# Mutating a minibinder against phosphopantetheine adenylyltransferase

The target is phosphopantetheine adenylyltransferase.

Target sequence: MFRKVVIGGTFNMIHRGHKRILETGLQLAKSAIIGLTSDDFASRFRVEKVIPYEKRRENLEKFLRSIGKPYEIVEIMDSYGIATVDPEIDCIVVSEETLLRAEEINAIRFKKGLEKLTIVVVPILLAEDGKPISADRINSGEIDMEGRVLKR

Starting binder: MKKLEPLNKEQFIKIFRKNDYNLSPEIREKREKFYEKLYDRASRSNKIFAIPLDDDDFIIIISDNVEKLF

Computed backbone of the complex, before any changes:
Amino acid sequence: MFRKVVIGGTFNMIHRGHKRILETGLQLAKSAIIGLTSDDFASRFRVEKVIPYEKRRENLEKFLRSIGKPYEIVEIMDSYGIATVDPEIDCIVVSEETLLRAEEINAIRFKKGLEKLTIVVVPILLAEDGKPISADRINSGEIDMEGRVLKR
Amino acid sequence: MKKLEPLNKEQFIKIFRKNDYNLSPEIREKREKFYEKLYDRASRSNKIFAIPLDDDDFIIIISDNVEKLF
Repeated sequence: MFRKVVIGGTFNMIHRGHKRILETGLQLAKSAIIGLTSDDFASRFRVEKVIPYEKRRENLEKFLRSIGKPYEIVEIMDSYGIATVDPEIDCIVVSEETLLRAEEINAIRFKKGLEKLTIVVVPILLAEDGKPISADRINSGEIDMEGRVLKR
Repeated sequence: MKKLEPLNKEQFIKIFRKNDYNLSPEIREKREKFYEKLYDRASRSNKIFAIPLDDDDFIIIISDNVEKLF
């Protein structure tokens, strides 16, 4: 079991893919630190509208409390945040899409003399129709939050 | 507990294939090329393992300190 896992994200709309990453991290570690993007940082890199940080944090805490493991949510203003400075972190959980960022974090940690993080990759979850679960598909009514096709 | 063997490149790529998933051939090919590059880069300084979670689910662990994994 790891000491502390780091997971970063915007969590604008928490779907099954987000839940899998969070659950996996908290199963593998004694505690988690969740880097939640600021409104300013989140809005610079997204096409969809980002709901306010306080609301995103509230929604995230509701889900995290249902897991029942220790966590801390910290606001981050960049993709690396606390993951490049905290010596107690020994694991990072990413998806296929964010794995390269985890490798960049480890390069920075190496230069700082910090312990290299174990990288846990959670594969992207597929909806019932074999396509990735995404916020755009949920917002358009094509699938629900669990990846079920809403027609037929 | 049985010893967990690190993956070779072919095993790593095959782990992401499922008999039942319906990705388009174009997307599947891009995923395979992405995994090939990931394996080549990561295996230089790490060992790579697949850990089954459920019937169809798994995670990949990339670590240079395998003693933490047992």

All structures and binding outcomes here are computed, and none is measured.

## The paired strand and its neighboring helices

Problem: What happens when the binder takes Q to E at position 11 and F to W at position 58?

Solution: The candidate is predicted to bind about as tightly as the start, which remains the working design. Position 11, in helix 1, has no lasting target contact as either residue. On strand 2, F58 rests against the target's P123, whereas the larger W58 only grazes it.

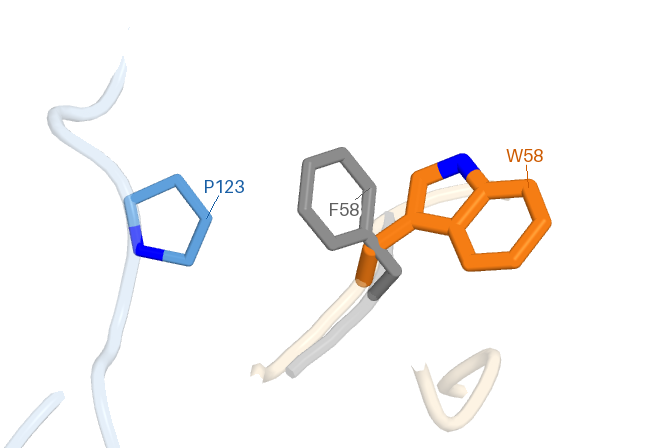
F to W at position 58 beside the target's P123, with the old side chain gray, the new one orange and target residues blue. Dashes in these pictures mark polar contacts in a single prediction; the description keeps to bonds found in a majority of the models.

Problem: What about L to F at position 38 with I to A at position 60?

Solution: This pair is computed to be favorable and enters the working design. In helix 2, F38 keeps leucine's contact with the target's L99 and also reaches its E103. On strand 2, A60 retains both packing and backbone hydrogen bonding with the target's V121. A broader ring on the helix and less bulk on the strand may fit well together, but neither mutation is tested alone.

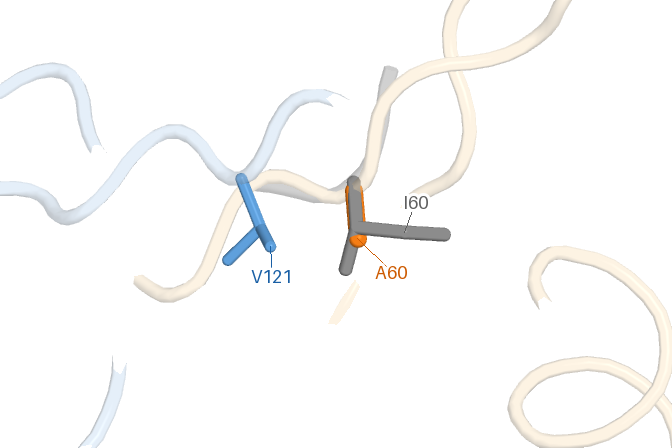
I to A at position 60, next to the target's V121.

Problem: How does the binder respond to F to L at position 16 and N to Y at position 19?

Solution: It is predicted to bind more weakly, so neither is kept. F16 in helix 1 lies against the target's E96 and V121, while N19 in the following loop hydrogen bonds to the target's E96 and I124 backbone. Neither replacement holds a steady contact, which may explain the decline.

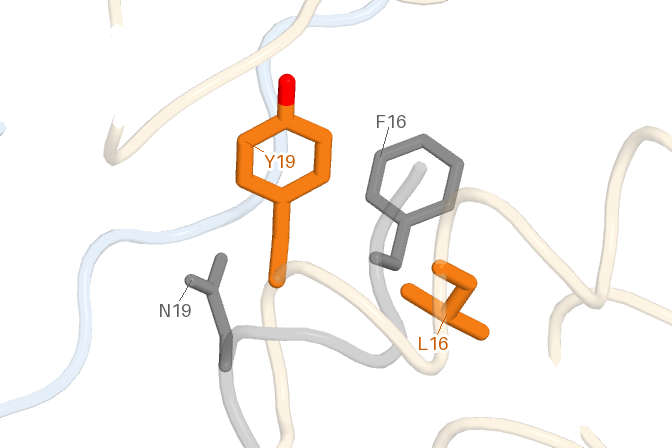
F to L at position 16 and N to Y at position 19, with the old binder laid onto the new pose.

Problem: What follows from D to H at position 57 and I to L at position 62, both on strand 2?

Solution: The candidate is less likely to bind, by the model, and is set aside. H57, like D57, only skims the target. L62 keeps the backbone bond to the target's I119 and extends its packing to L99 and V121. However, the binder shifts and its F16 loses the target's E96 and V121, so the local gain may cost contact elsewhere.

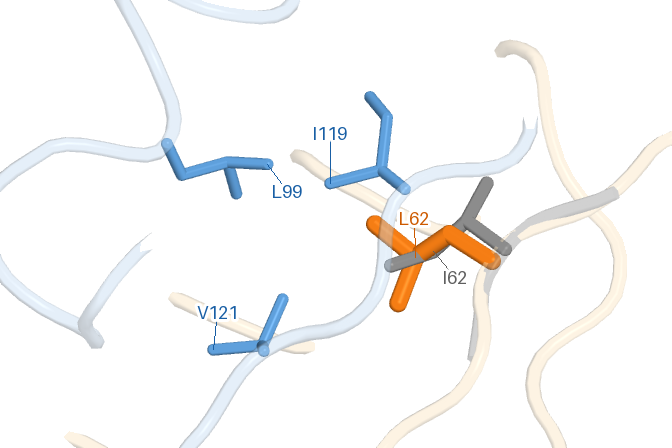
I to L at position 62 among the target's L99, I119 and V121.

## The loops and strands

Problem: What is the effect of N to S at position 46 with L to I at position 53?

Solution: It is computed to be unfavorable, and the working design stands. The loop residue S46 preserves asparagine's hydrogen bond to the target's K116. On strand 1, I53 settles against the target's R20, which L53 only brushes. These contacts do not explain the result.

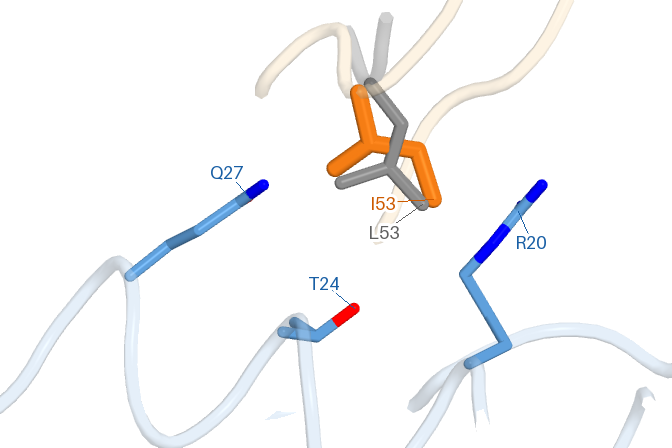
L to I at position 53 near the target's R20, T24 and Q27.

Problem: How do S to A at position 63 and K to R at position 68 fare?

Solution: The candidate is predicted to bind more weakly and is dropped. In the binder's tail, R68 keeps lysine's salt bridges to the target's D90 and E115, still near the like-charged R3. On strand 2, A63 touches the target's T118 but lacks the hydroxyl for serine's hydrogen bond, a plausible source of the loss.

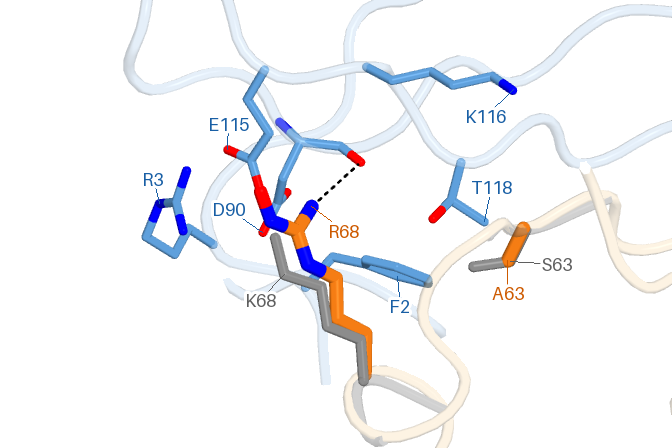
K to R at position 68 and S to A at position 63, with the target's R3, D90, E115 and T118.

Problem: What comes of N to R at position 19 and A to M at position 60?

Solution: By the model, this candidate is less likely to bind, and it is not adopted. R19 forms a salt bridge with the target's E96 in place of a hydrogen bond, and M60 keeps alanine's contacts with the target's V121. The binder's F16 loses that same valine, suggesting that methionine crowds it away.

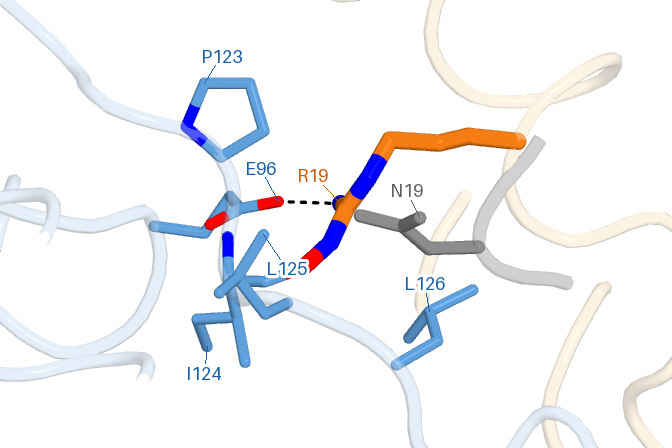
N to R at position 19 with the target's E96, P123 and I124.

## Helix 2 and the surrounding surface

Problem: What results from F to W at position 34, R to N at position 41 and L to A at position 53?

Solution: The set is computed to be strongly unfavorable and is discarded. W34 lies against the target's L99 instead of L100, and position 53 stays marginal. The short, neutral N41 loses arginine's salt bridge to the target's E103. That is a likely contributor, though it is not isolated.

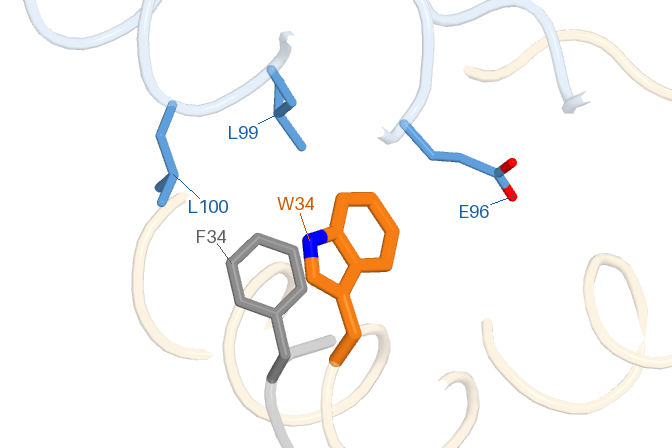
F to W at position 34 with the target's E96, L99 and L100.

Problem: What about D to I at position 55, D to V at position 57 and A to L at position 60?

Solution: Binding is predicted to be weaker, leaving the working design unchanged. The added hydrophobic groups find little to cover: loop residue I55 has no steady partner, and V57 merely brushes the target's R20. L60 keeps its contacts with the target's V121, but the binder's F16 again loses that valine, consistent with crowding.

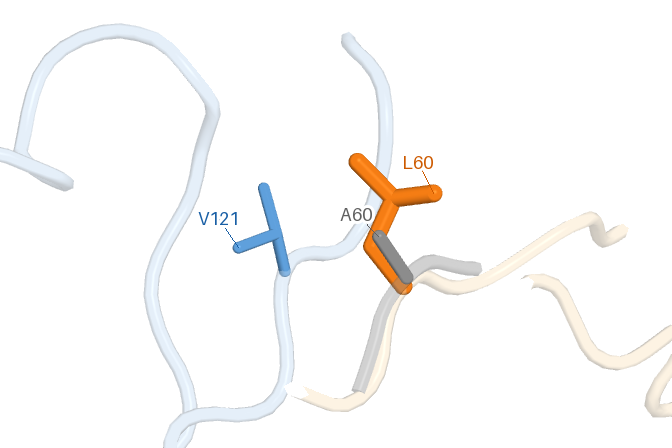
A to L at position 60 beside the target's V121.

Problem: How does a candidate fare with F to L at position 38, N to L at position 46 and I to V at position 59?

Solution: It is far less likely to bind, by the model, and is not kept. In the working design, F38 covers the target's L99 and E103, N46 hydrogen bonds to its K116, and I59 meets its V122. The mutations trim two nonpolar side chains and remove a polar group, but the candidate cannot be placed reliably, so its contacts are unknown.

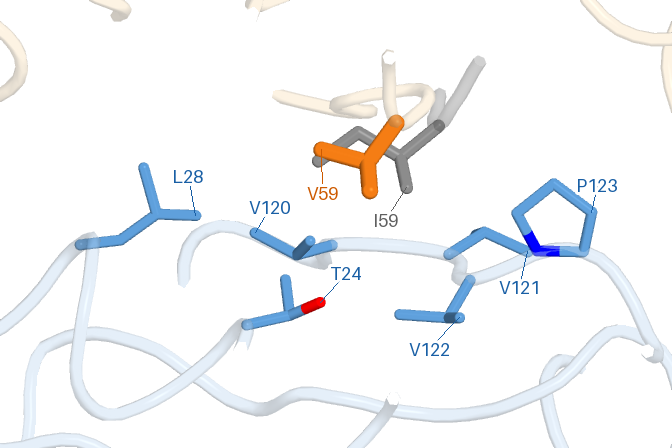
I to V at position 59 with the target's T24, V120 and V122.

Problem: What do F to M at position 34 and F to K at position 38 do?

Solution: They are computed to be unfavorable, so both rings stay. M34 loses the target's L100, while K38 keeps the target's L99 but not E103. Lysine makes no salt bridge with that glutamate, and its charge may be poorly suited to the leucine patch.

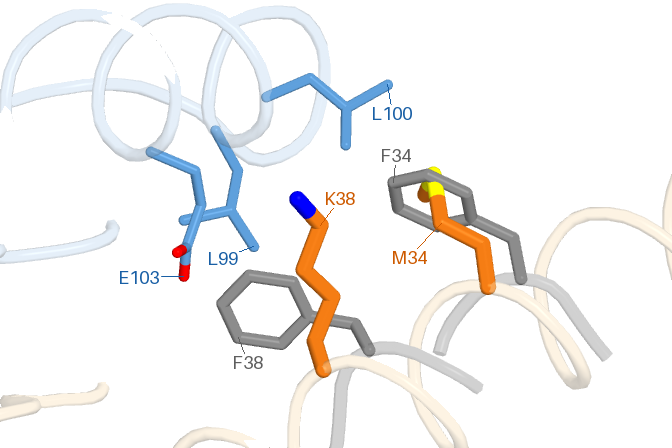
F to K at position 38 and F to M at position 34, facing the target's L99, L100 and E103.

Problem: What happens with N to Q at position 19, N to R at position 46 and L to V at position 53?

Solution: The model finds this candidate much less likely to bind, and the working design stands. The original asparagines hydrogen bond to the target, N19 to E96 and I124, and N46 to K116, while L53 makes only glancing contact. Longer side chains may misalign those bonds, but there is no trustworthy pose to check.

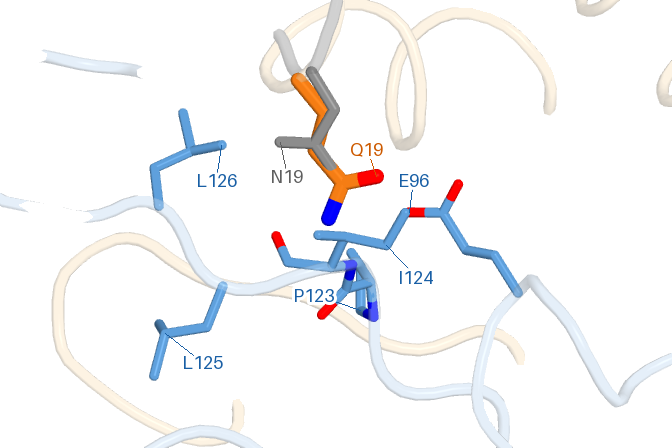
N to Q at position 19, laid onto the earlier pose near the target's E96, P123 and I124.

Problem: What is the effect of I to V at position 15, A to F at position 42 and A to G at position 50?

Solution: The candidate is predicted to bind more tightly and becomes the working design. In helix 2, F42 reaches the target's L99 and E103, where alanine has no steady contact, and the binder's F38 trades the target's E103 for L100. In helix 1, V15 sits against the target's P123, which isoleucine only grazes. Position 50, on strand 1, stays out of contact. The new packing plausibly helps, though the credit cannot be divided.

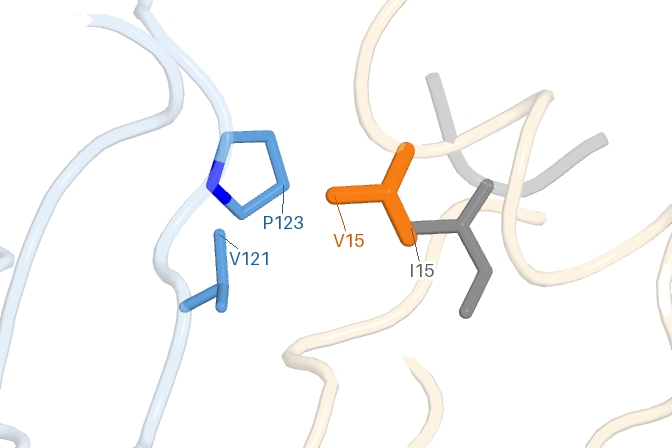
I to V at position 15 beside the target's V121 and P123.

## Strand 2 and the tail

Problem: What follows from I to V at position 59 and A to P at position 60?

Solution: The pair is computed to be highly unfavorable and is dropped. V59 contacts the target's V120, whereas I59 in the working design meets the target's T24. P60 retains a backbone hydrogen bond with the target's V121, but proline has no amide hydrogen to donate and restricts the backbone, so it may strain the strand pairing.

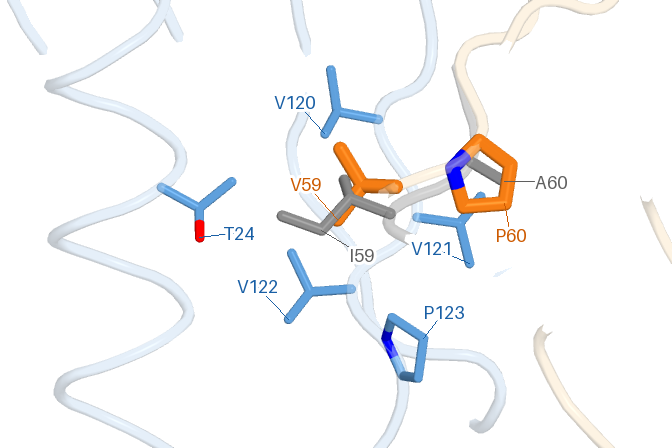
I to V at position 59 and A to P at position 60, with the target's T24, V120 and V121.

Problem: What about F to V at position 38, F to W at position 58 and K to L at position 68?

Solution: The candidate is about as likely to bind, by the model, and is not carried forward. V38 gives up packing against the target's L99 and L100, and position 58 remains peripheral. L68 still touches the target's F2, losing the salt bridges to its D90 and E115 but also the like-charge encounter with its R3. Meanwhile, the binder's Y35 gains the target's E96, and F42 gains the target's I119, perhaps offsetting the losses.

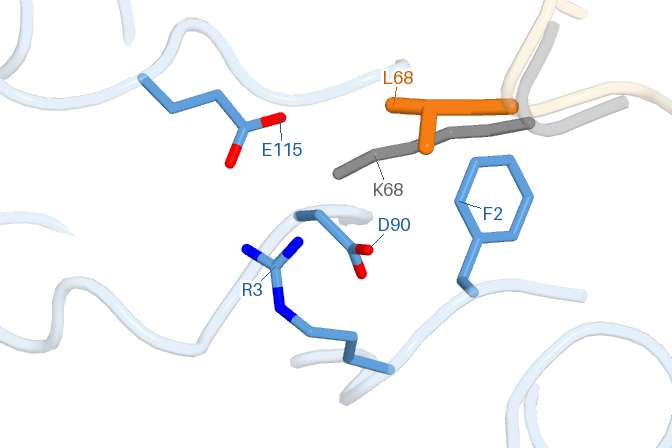
K to L at position 68 among the target's F2, R3, D90 and E115.

## Helix 1 and its flanking loops

Problem: How does the binder respond to K to Y at position 2 and F to L at position 16?

Solution: It is more likely to bind, by the model, and both mutations join the working design. Y2 lies against the target's L28, where lysine has no steady partner. L16 keeps the target's E96 and L99, while the target's V121 passes to the binder's V15. Leucine at 16 also appears in an earlier, unfavorable pair, so either its surroundings matter or the accompanying mutations drive the outcomes.

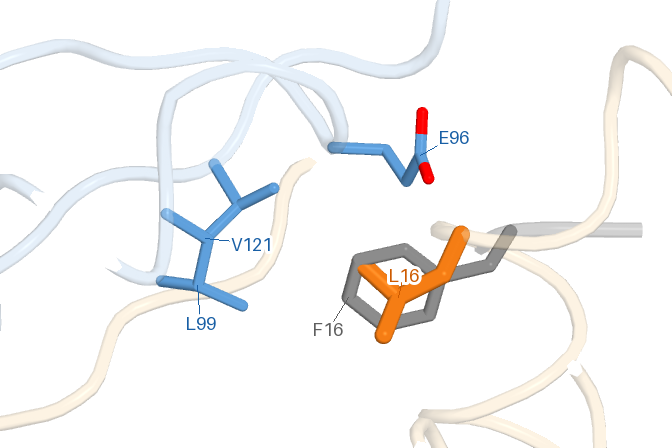
F to L at position 16 with the target's E96, L99 and V121.

Problem: What comes of F to V at position 12 and R to N at position 41?

Solution: The candidate is predicted to bind far more weakly and is discarded. V12 loses a light touch on the target's L99, and the nearby binder residue V15 comes away from the target's V121 and P123. N41 again forfeits the salt bridge to the target's E103. A repeated large decline points toward that bridge, although a loosened helix 1 may contribute.

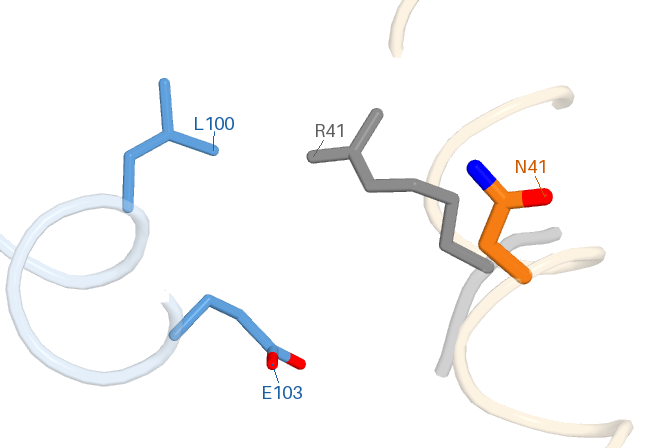
R to N at position 41 near the target's L100 and E103.

Problem: What do N to Y at position 19 and D to N at position 64 do?

Solution: They are computed to be unfavorable, and neither is kept. Y19 retains asparagine's contact with the target's P132 and adds its E96 and I124. N64, just past strand 2, rests against the target's K116, which aspartate only skims. The binder's K18 and F42 lose the target's I124 and I119 respectively, which may outweigh those additions.

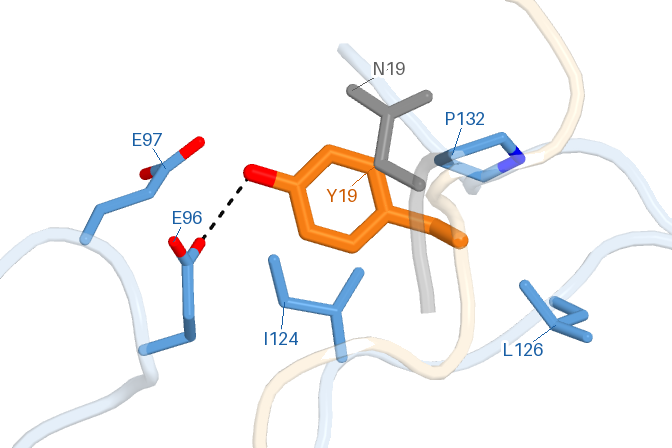
N to Y at position 19 with the target's E96, I124 and P132.

Problem: What happens when N to Y at position 19 comes with D to L at position 20?

Solution: This candidate is predicted to bind much more weakly, so the working design stays. Y19 loses the target's P132, and position 20 has no steady contact before or after. The binder's V15 loses the target's V121 and P123, and L16 loses the target's E96, suggesting that the altered loop unseats helix 1.

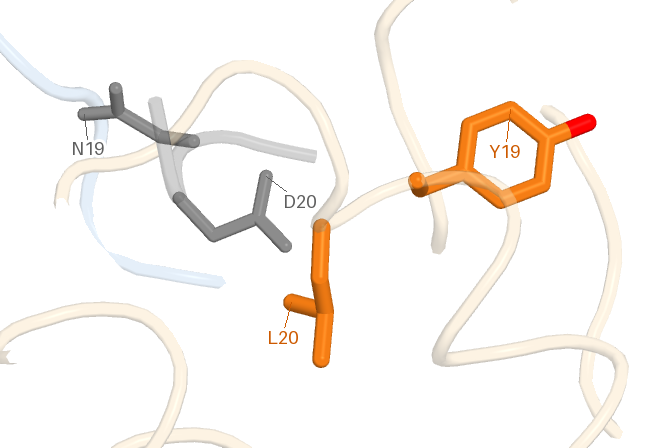
N to Y at position 19 and D to L at position 20, with the old binder laid onto the new pose.

## The whole interface

The best design overall is: MYKLEPLNKEQFIKVLRKNDYNLSPEIREKREKFYEKFYDRFSRSNKIFGIPLDDDDFIAIISDNVEKLF

It carries Y2, V15, L16, F38, F42, G50 and A60. It is predicted to bind far more tightly than the start, with a confidently modelled interface.

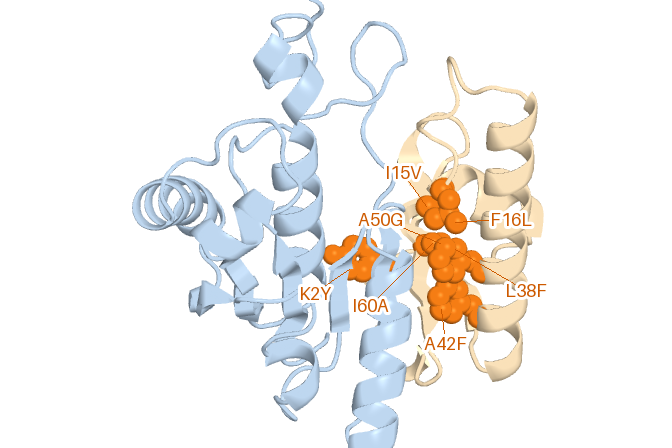
The final complex, with the target pale blue, the binder pale orange and side chains that differ from the start as orange spheres.

The predictions favor a binder strand that pairs with the target's I119 and V121 through the backbones of I62 and A60, with a small side chain at 60, isoleucine at 59 and a hydroxyl at 63 for the target's T118. On helix 2, they favor aromatic packing over the target's L99 and L100, with R41 supplying a positive charge for the target's E103. The ring at 38 appears less essential once F42 is present. Compact nonpolar residues at 15 and 16 suit the target's L99, V121 and P123, and Y2 extends the interface to the target's L28.

The predictions weigh against bulk or proline at 60, asparagine at 41, lysine at 38 and replacing the loop asparagines at 19 and 46. Each of these lessons is inferred from mutations made in groups. Added contact at one position is best judged alongside what the rest of the binder loses, since several candidates gain locally yet are computed to be unfavorable.